User: Here is a 67-residue minibinder for an OmpA family protein from an unclassified Streptomyces, possibly just one domain of it.

Target: MTFTADDARLAPGADRYLRPVADSLERCGTDVVVTITGHTARVGAGASGFALSGRRARAVSERLVRLGVSPALIGSVEGVGSTRPRVDNMPGGVFAERLARQNRRVEITVTPKEGPGRS

Starting binder: MLPEDFEKMIFRLTDGGPVIAVPVTKDGKDYRVIYFKNGVILKKIKKLKTFEEALKAALKLLDEELQ

Predicted complex (target, then binder):
Amino acid sequence: MTFTADDARLAPGADRYLRPVADSLERCGTDVVVTITGHTARVGAGASGFALSGRRARAVSERLVRLGVSPALIGSVEGVGSTRPRVDNMPGGVFAERLARQNRRVEITVTPKEGPGRS
Amino acid sequence: MLPEDFEKMIFRLTDGGPVIAVPVTKDGKDYRVIYFKNGVILKKIKKLKTFEEALKAALKLLDEELQ
């Protein structure tokens, strides 16, 4: 699945990647809470990209709803910018695009609403 | 096929990358973690004793990004 670089817009064909997610959520019925968190690559010394990552998370949320996911299941949609990297995309202070792509992501966490072992 | 009954499921949608899905399920008294890449199972971890251990294992698999 692809976001355009430095943009929150989902690339053409994103539905191919989101449809399996939407189908899985539809099979869960109404008993889950969905949290959507957007992330960016680091591009400087400090944390950044909060607005961009928030827009990416929202774009995913809106597309899942368009694909049939009930908006009532979506508990939160937020961007955390570059504060939770998977990898250091600036080794030695130098931006590395291959590593930056790994940090540009949206994570979707699905938790059942009920049951003692589900929290 | 992704399980319908789980304690937690995490999807990751990476720029230019695949869809990763990592369900944490209960298997009797124990927990199980399954790692899917574009719908294909690449790893299973079974007989995890607590939800916390299973969640830690799931997050570790997500950090490793299996090929």

How does it sit?

Advisor: Every structure and binding outcome here comes from computational prediction, with nothing measured in an experiment. The binder's first strand pairs with a target strand, its Met9, Phe11 and Leu13 making backbone hydrogen bonds to target Val110, Ile108 and Val106. Binder Phe6, Phe11 and Leu13 cover hydrophobic surface, while binder Glu4, Asp15 and Glu65 form salt bridges with target Arg27, Arg104 and Arg86, respectively.

User: What do the binder edits D5N and Q67N do?

Advisor: Asp5 and Gln67 are loop residues with no lasting target contact. This mutant is predicted to bind more tightly and becomes the current lead, so both edits carry forward. Neither asparagine settles against the target, although binder Glu7 now rests on target Pro116. The contacts offer no clear explanation, and neither edit can be credited alone.

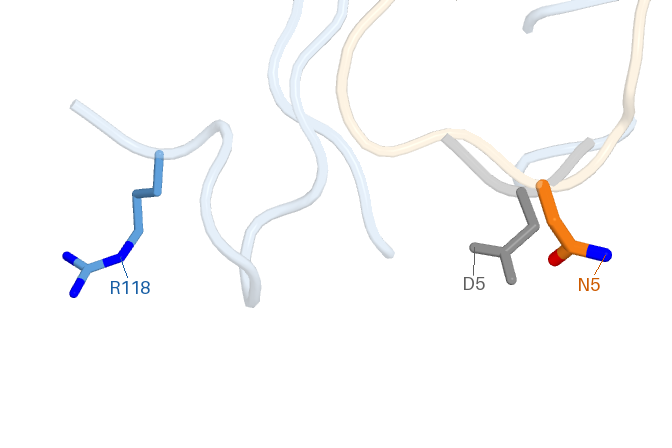
D5N near target Arg118, with the old side chain gray, the new one orange and the target's residues blue. Each close-up shows one of several predicted models, with close polar atoms joined by dashes; a bond that most other predictions lack is treated as absent in the text.

User: What about E7R?

Advisor: Glu7, in the first strand, lies against target Pro116. Predicted binding is greatly reduced. Arginine only grazes target Pro112, and binder Glu4 loses its salt bridge to target Arg27. Reversing the charge may be unfavorable against this arginine-rich target.

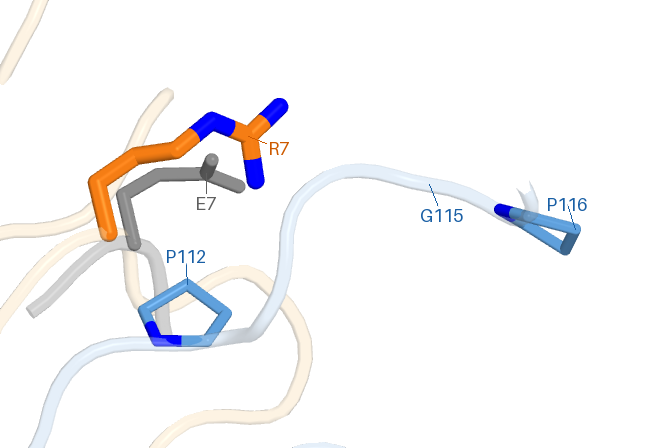
E7R with target Pro112, Gly115 and Pro116.

User: And L13M with F51Q?

Advisor: Strand residue Leu13 touches target Met1, Val60 and Ile108, while Phe51, in the helix, touches target Pro116 and Gly117. The pair is predicted to be very harmful. No reliable pose emerges. Disturbed hydrophobic packing is a plausible cause, at either site.

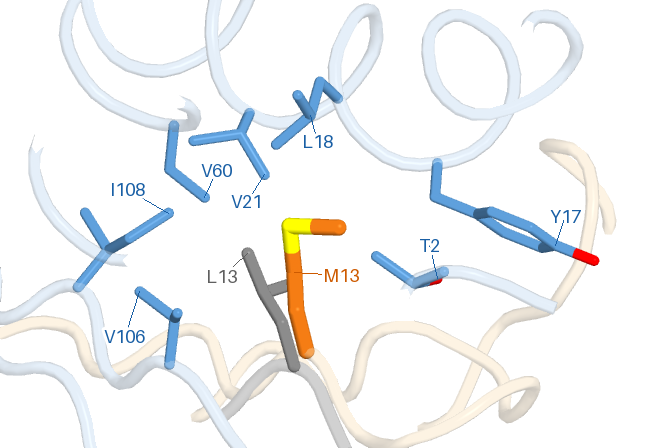
L13M with target Tyr17, Leu18, Val60 and Ile108.

User: How does D15E fare?

Advisor: Loop residue Asp15 contacts target Phe3 and holds target Arg104 through a salt bridge and a backbone hydrogen bond. The mutant underperforms in silico. Glutamate keeps the links to Arg104 but leaves Phe3. With the charge unchanged, the extra length probably fits less well.

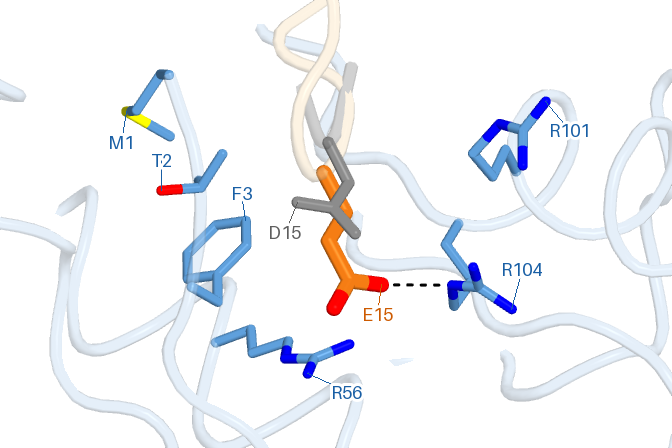
D15E with target Phe3, Arg101 and Arg104.

User: What happens with M9A and R12S?

Advisor: Both lie in the first strand. Met9 pairs with target Val110, while Arg12 lies against target Arg86, Arg105 and Glu107, forming a salt bridge with the last. The edits are predicted to destabilize the complex severely. Alanine preserves the backbone bond, but serine scarcely reaches the target. Losing arginine's long side chain may be responsible, though M9A could contribute.

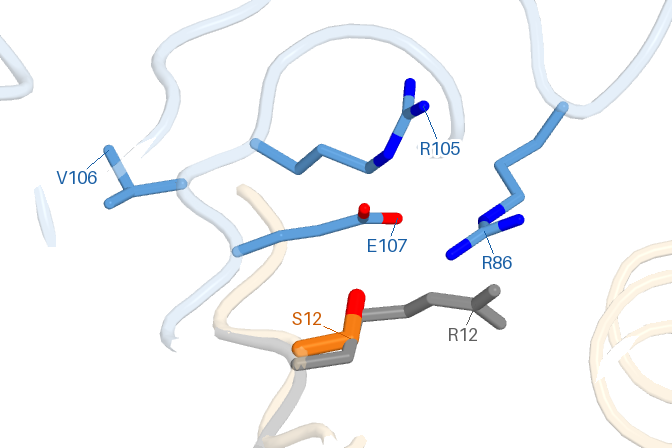
R12S with target Arg86, Arg105 and Glu107.

User: And D15S?

Advisor: Asp15 touches target Phe3 and pairs its charge with target Arg104. This mutant is predicted to bind far more weakly. Serine retains Phe3 and the backbone bond to Arg104, but loses the salt bridge. Together with D15E, this suggests that the site favors a negative charge on a short side chain.

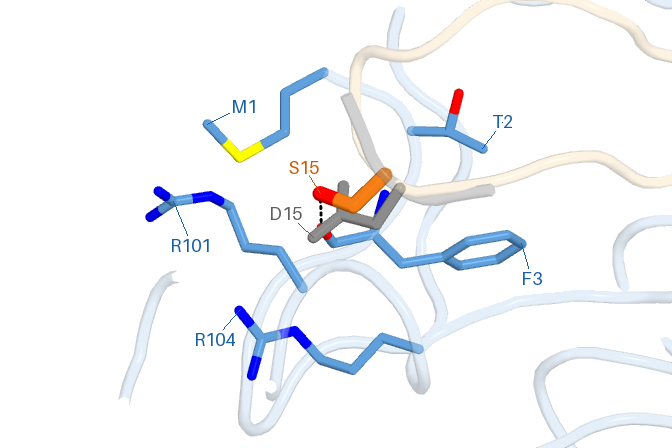
D15S with target Met1, Phe3 and Arg104.

User: What does L62Q do?

Advisor: Leu62, in the helix, hydrogen-bonds to target Arg86 through its backbone. Predicted binding is sharply reduced, and the binder cannot be placed with confidence. Glutamine could offer the same backbone bond, so that contact doesn't explain it. Perhaps leucine helps hold the helix in position.

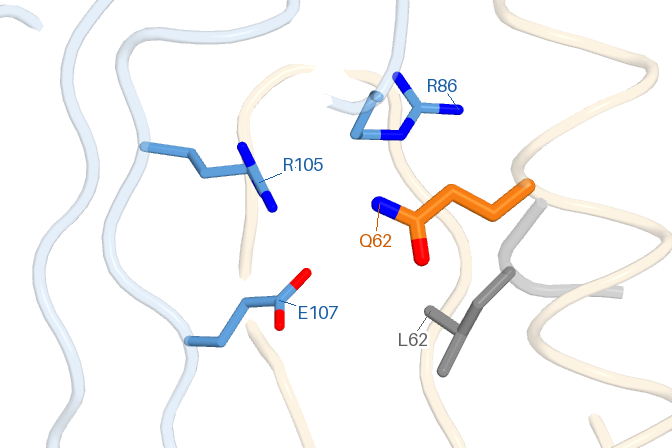
L62Q laid onto the earlier design's pose, with target Arg86, Arg105 and Glu107.

User: How about L2Q with F11I?

Advisor: Loop residue Leu2 bonds through its backbone to target Arg27, and strand residue Phe11 covers target Val21, Ile108 and Val110. The combination is predicted to be harmful. Gln2 makes no lasting contact, while Ile11 keeps the strand pairing but misses Val110. The aromatic ring may span this patch better, although its effect isn't isolated.

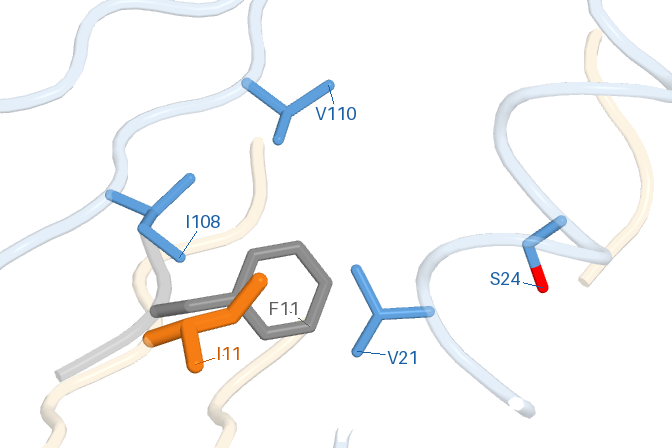
F11I with target Val21, Ile108 and Val110.

User: And T14S?

Advisor: Thr14 ends the first strand and rests on target Gln102. Predicted binding is improved, and this mutant becomes the current lead. Serine only brushes the target. Elsewhere, binder Glu4 gains a backbone hydrogen bond with target Gly29, and binder Arg12 loses both its close charge opposition with target Arg105 and its salt bridge to target Glu107. The smaller side chain may let the strand settle differently.

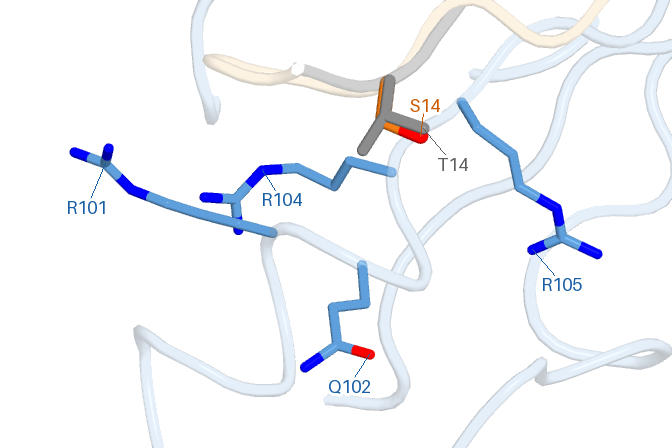
T14S with target Arg101, Gln102, Arg104 and Arg105.

User: What if E7H and D15E are added to that?

Advisor: Glu7 touches target Pro116, and Asp15 bridges to target Arg104. This mutant underperforms badly in silico, with no dependable pose to inspect. D15E is unfavorable alone in the earlier lead, so it may contribute, but histidine's share is unknown.

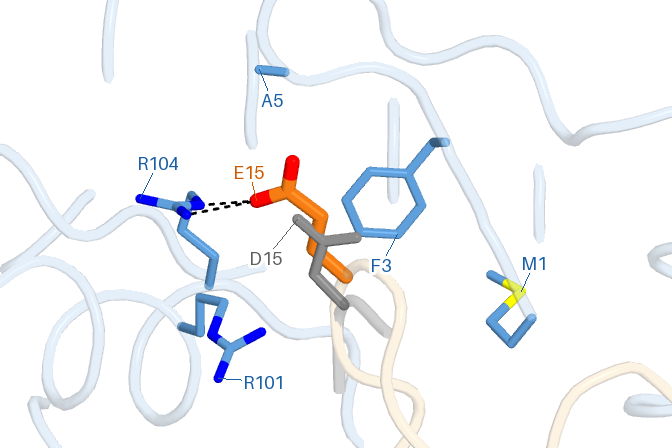
D15E with target Phe3, Ala5 and Arg104.

User: What about K26L and E65D?

Advisor: Lys26, in the second strand, has no regular target contact, while loop residue Glu65 forms a salt bridge with target Arg86. The pair is predicted to destabilize the complex greatly, leaving the binder's placement uncertain. Aspartate might fall short of Arg86, or leucine might disturb the binder's own fold.

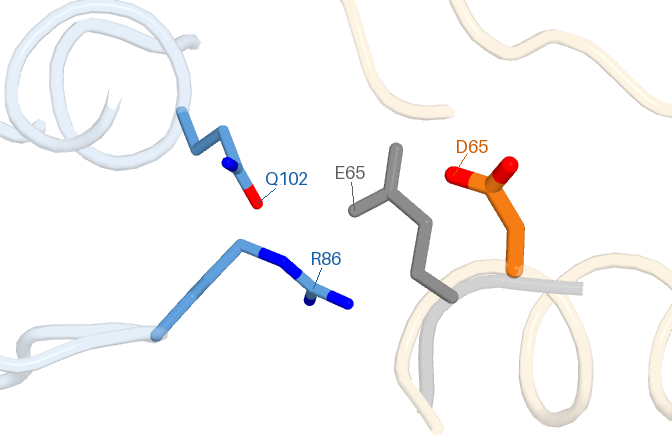
E65D with target Arg86 and Gln102.

User: And N5Y with F6L?

Advisor: In the binder's opening loop, Asn5 grazes target Gly29 and Phe6 nestles among target Cys28, Val32, Val110 and Pro112. The mutant is predicted to bind more weakly. Tyrosine only skims target Arg118, and leucine makes just light contact with the hydrophobic patch. Leucine probably underfills it, though tyrosine may also matter.

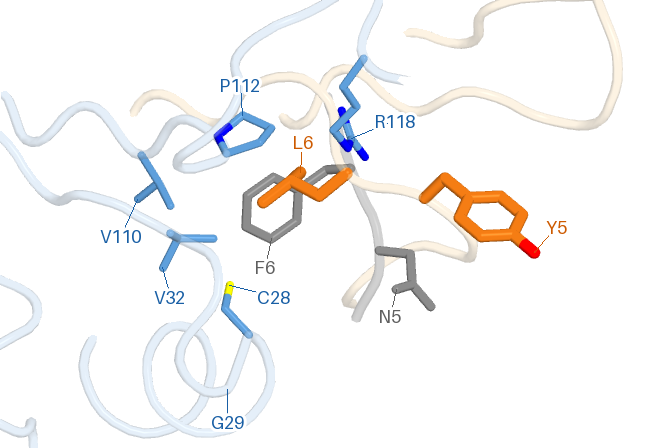
F6L and N5Y with target Cys28, Val110, Pro112 and Arg118.

User: What does G16I do?

Advisor: Gly16, in the loop after the first strand, lightly touches target Met1 and Thr2. The edit is predicted to be highly harmful, and no trustworthy pose results. A branched side chain may crowd the target or prevent a backbone turn that glycine allows.

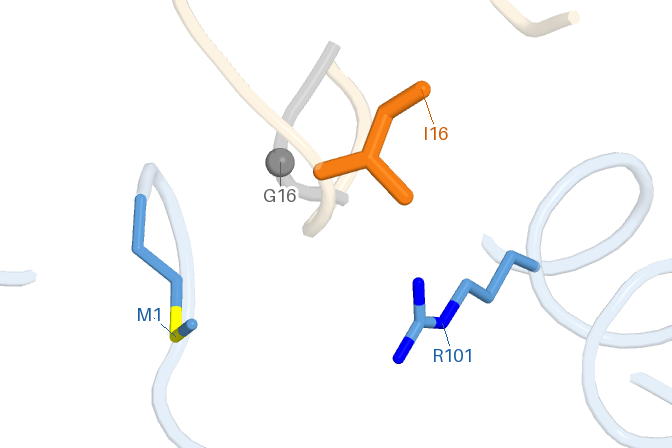
G16I with target Met1 and Arg101.

User: How does E4A fare?

Advisor: Loop residue Glu4 leans on target Arg27 and shares a backbone hydrogen bond with target Gly29. Predicted binding is essentially unchanged, and the current lead keeps Glu4. Alanine preserves the backbone bond, while binder Met1 and Leu2 pick up contacts with Arg27. The glutamate side chain seems dispensable, perhaps because its neighbors compensate.

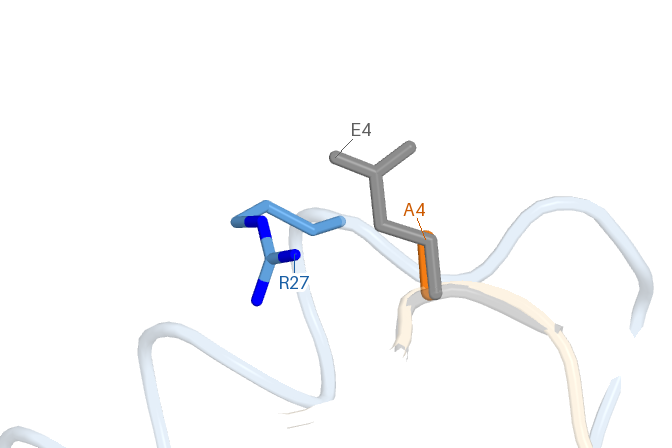
E4A with target Arg27.

User: And F6R with E65I?

Advisor: Phe6 fills the patch around target Val32 and Val110, and Glu65 pairs with target Arg86. Predicted binding is much reduced, with no convincing arrangement of the complex. Either edit could be responsible, since one brings a charge to hydrophobic surface and the other removes an arginine's acidic partner.

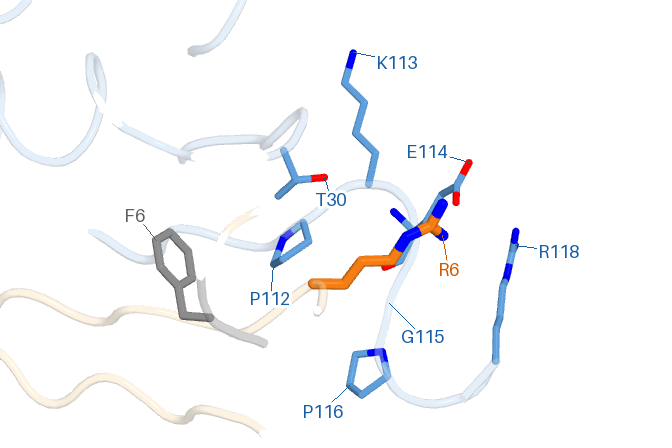
F6R laid onto the earlier design's pose, with target Thr30, Pro112 and Pro116.

User: What about K8Q and R12K?

Advisor: Strand residue Lys8 lies on target Thr109 and Thr111, and Arg12 on target Arg86, Arg105 and Glu107. In silico, the mutant underperforms by a wide margin. Glutamine loses Thr111 and lysine loses Arg86. Arginine's broad tip may supply packing that positive charge alone cannot, but the edits aren't separated.

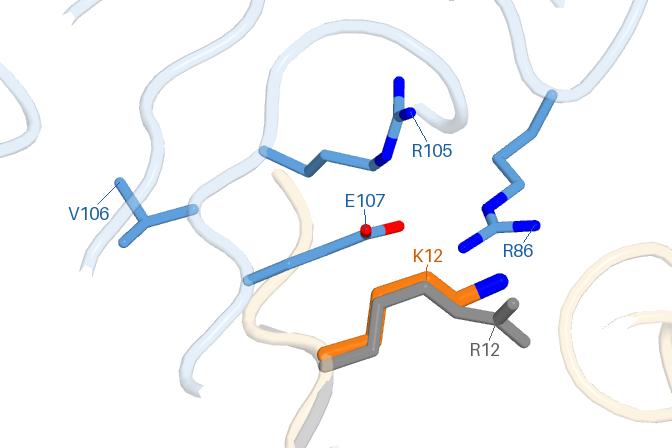
R12K with target Arg86, Arg105 and Glu107.

User: What happens with D15E and V19L?

Advisor: Asp15 holds target Arg104, and Val19, in the second strand, touches target Tyr17. The mutant is predicted to bind much more weakly. Glutamate keeps the salt bridge and adds target Phe3 and Thr4, while leucine adds target Val21. However, the pose shifts, and the binder's opening loop loses contacts at Glu4 and Phe6. The local gains may come at the expense of overall fit.

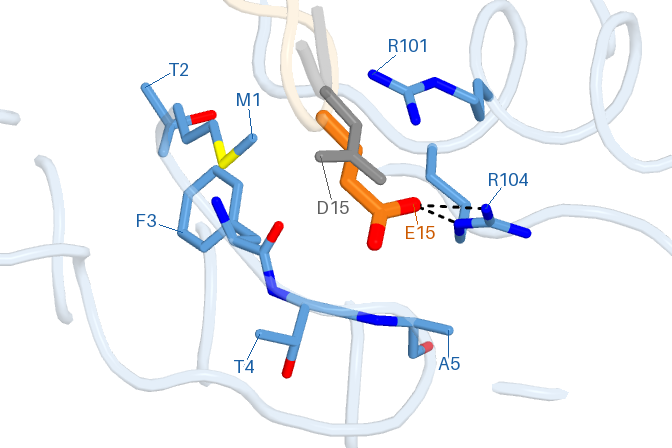
D15E with target Phe3, Thr4 and Arg104.

User: And E7L?

Advisor: Glu7 sits against target Pro116. This edit is predicted to be very harmful. Leucine merely brushes target Thr111 and Pro112, and binder Phe51 also loses Pro116. Every replacement tried here removes the negative charge, so glutamate's charge may help position this end of the target.

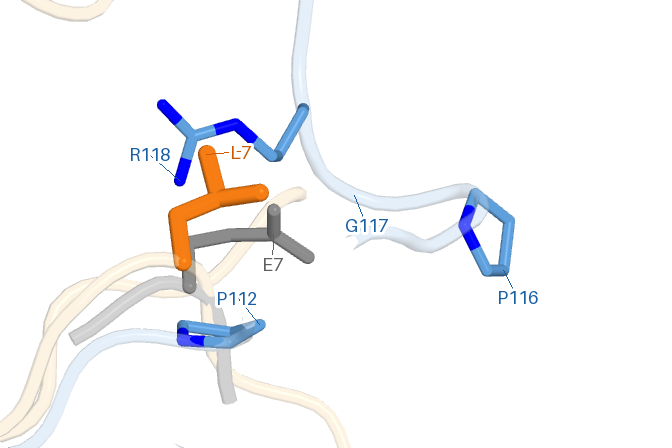
E7L with target Pro112, Pro116 and Arg118.

User: What does F6W do?

Advisor: Phe6 contacts target Cys28, Val32, Val110 and Pro112. The edit is predicted to destabilize the complex markedly. Tryptophan touches the same residues, but binder Glu4 loses target Arg27 and Gly29. The larger ring may fit only by displacing the surrounding loop.

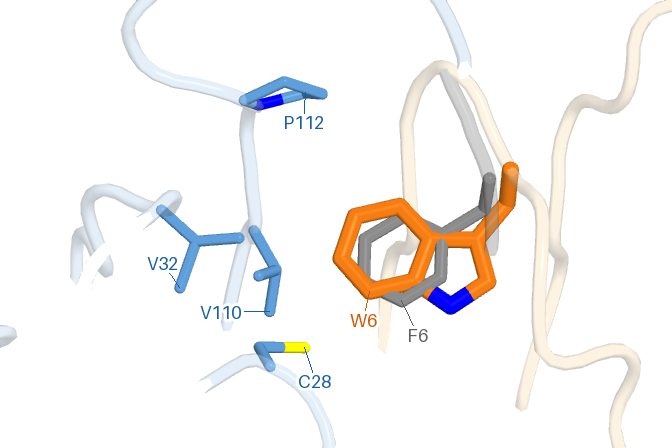
F6W with target Cys28, Val32, Val110 and Pro112.

User: Which design comes out best overall?

Advisor: It is the current lead, carrying D5N, T14S and Q67N. It far outperforms the start in silico, and its interface is confidently predicted, although none of the new side chains makes firm target contact.

Final binder: MLPENFEKMIFRLSDGGPVIAVPVTKDGKDYRVIYFKNGVILKKIKKLKTFEEALKAALKLLDEELN

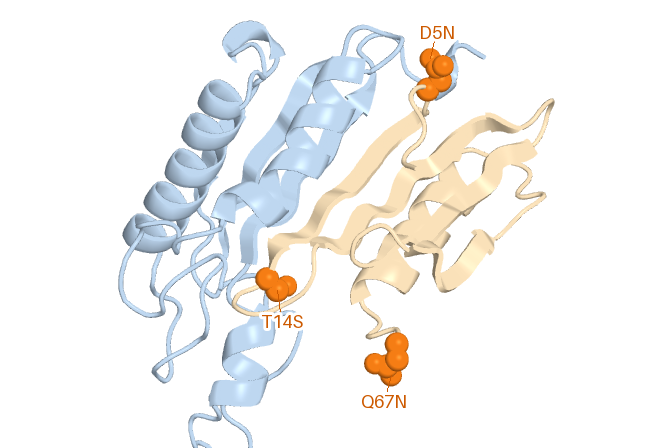
The final complex, with the target pale blue, the binder pale orange and the side chains changed by D5N, T14S and Q67N as orange spheres.

User: So what does this target want from a binder?

Advisor: The predictions favor a strand whose positions 9, 11 and 13 pair with the backbone of target Val110, Ile108 and Val106, supported by well-sized hydrophobic side chains. Binder Phe6 suits the patch around target Val32, binder Phe11 spans target Val21 to Val110, and binder Leu13 meets target Tyr17, Leu18 and Ile108.

Around that core, they favor the binder's short, acidic Asp15 at target Arg104, its Glu7 and Phe51 at target Pro116, its Glu65 at target Arg86, and its long Arg12 across target Arg86, Arg105 and Glu107. The side-chain preferences at binder positions 11, 12, 13, 51 and 65 are less certain because they rest on paired edits.

In the binder, the predictions also favor serine at 14, glycine at 16 and leucine at 62, and they tolerate alanine at 4. They argue against resizing Phe6, removing the charge from Glu7 or Asp15, lengthening Asp15, or adding local contacts that shift the rest of the interface.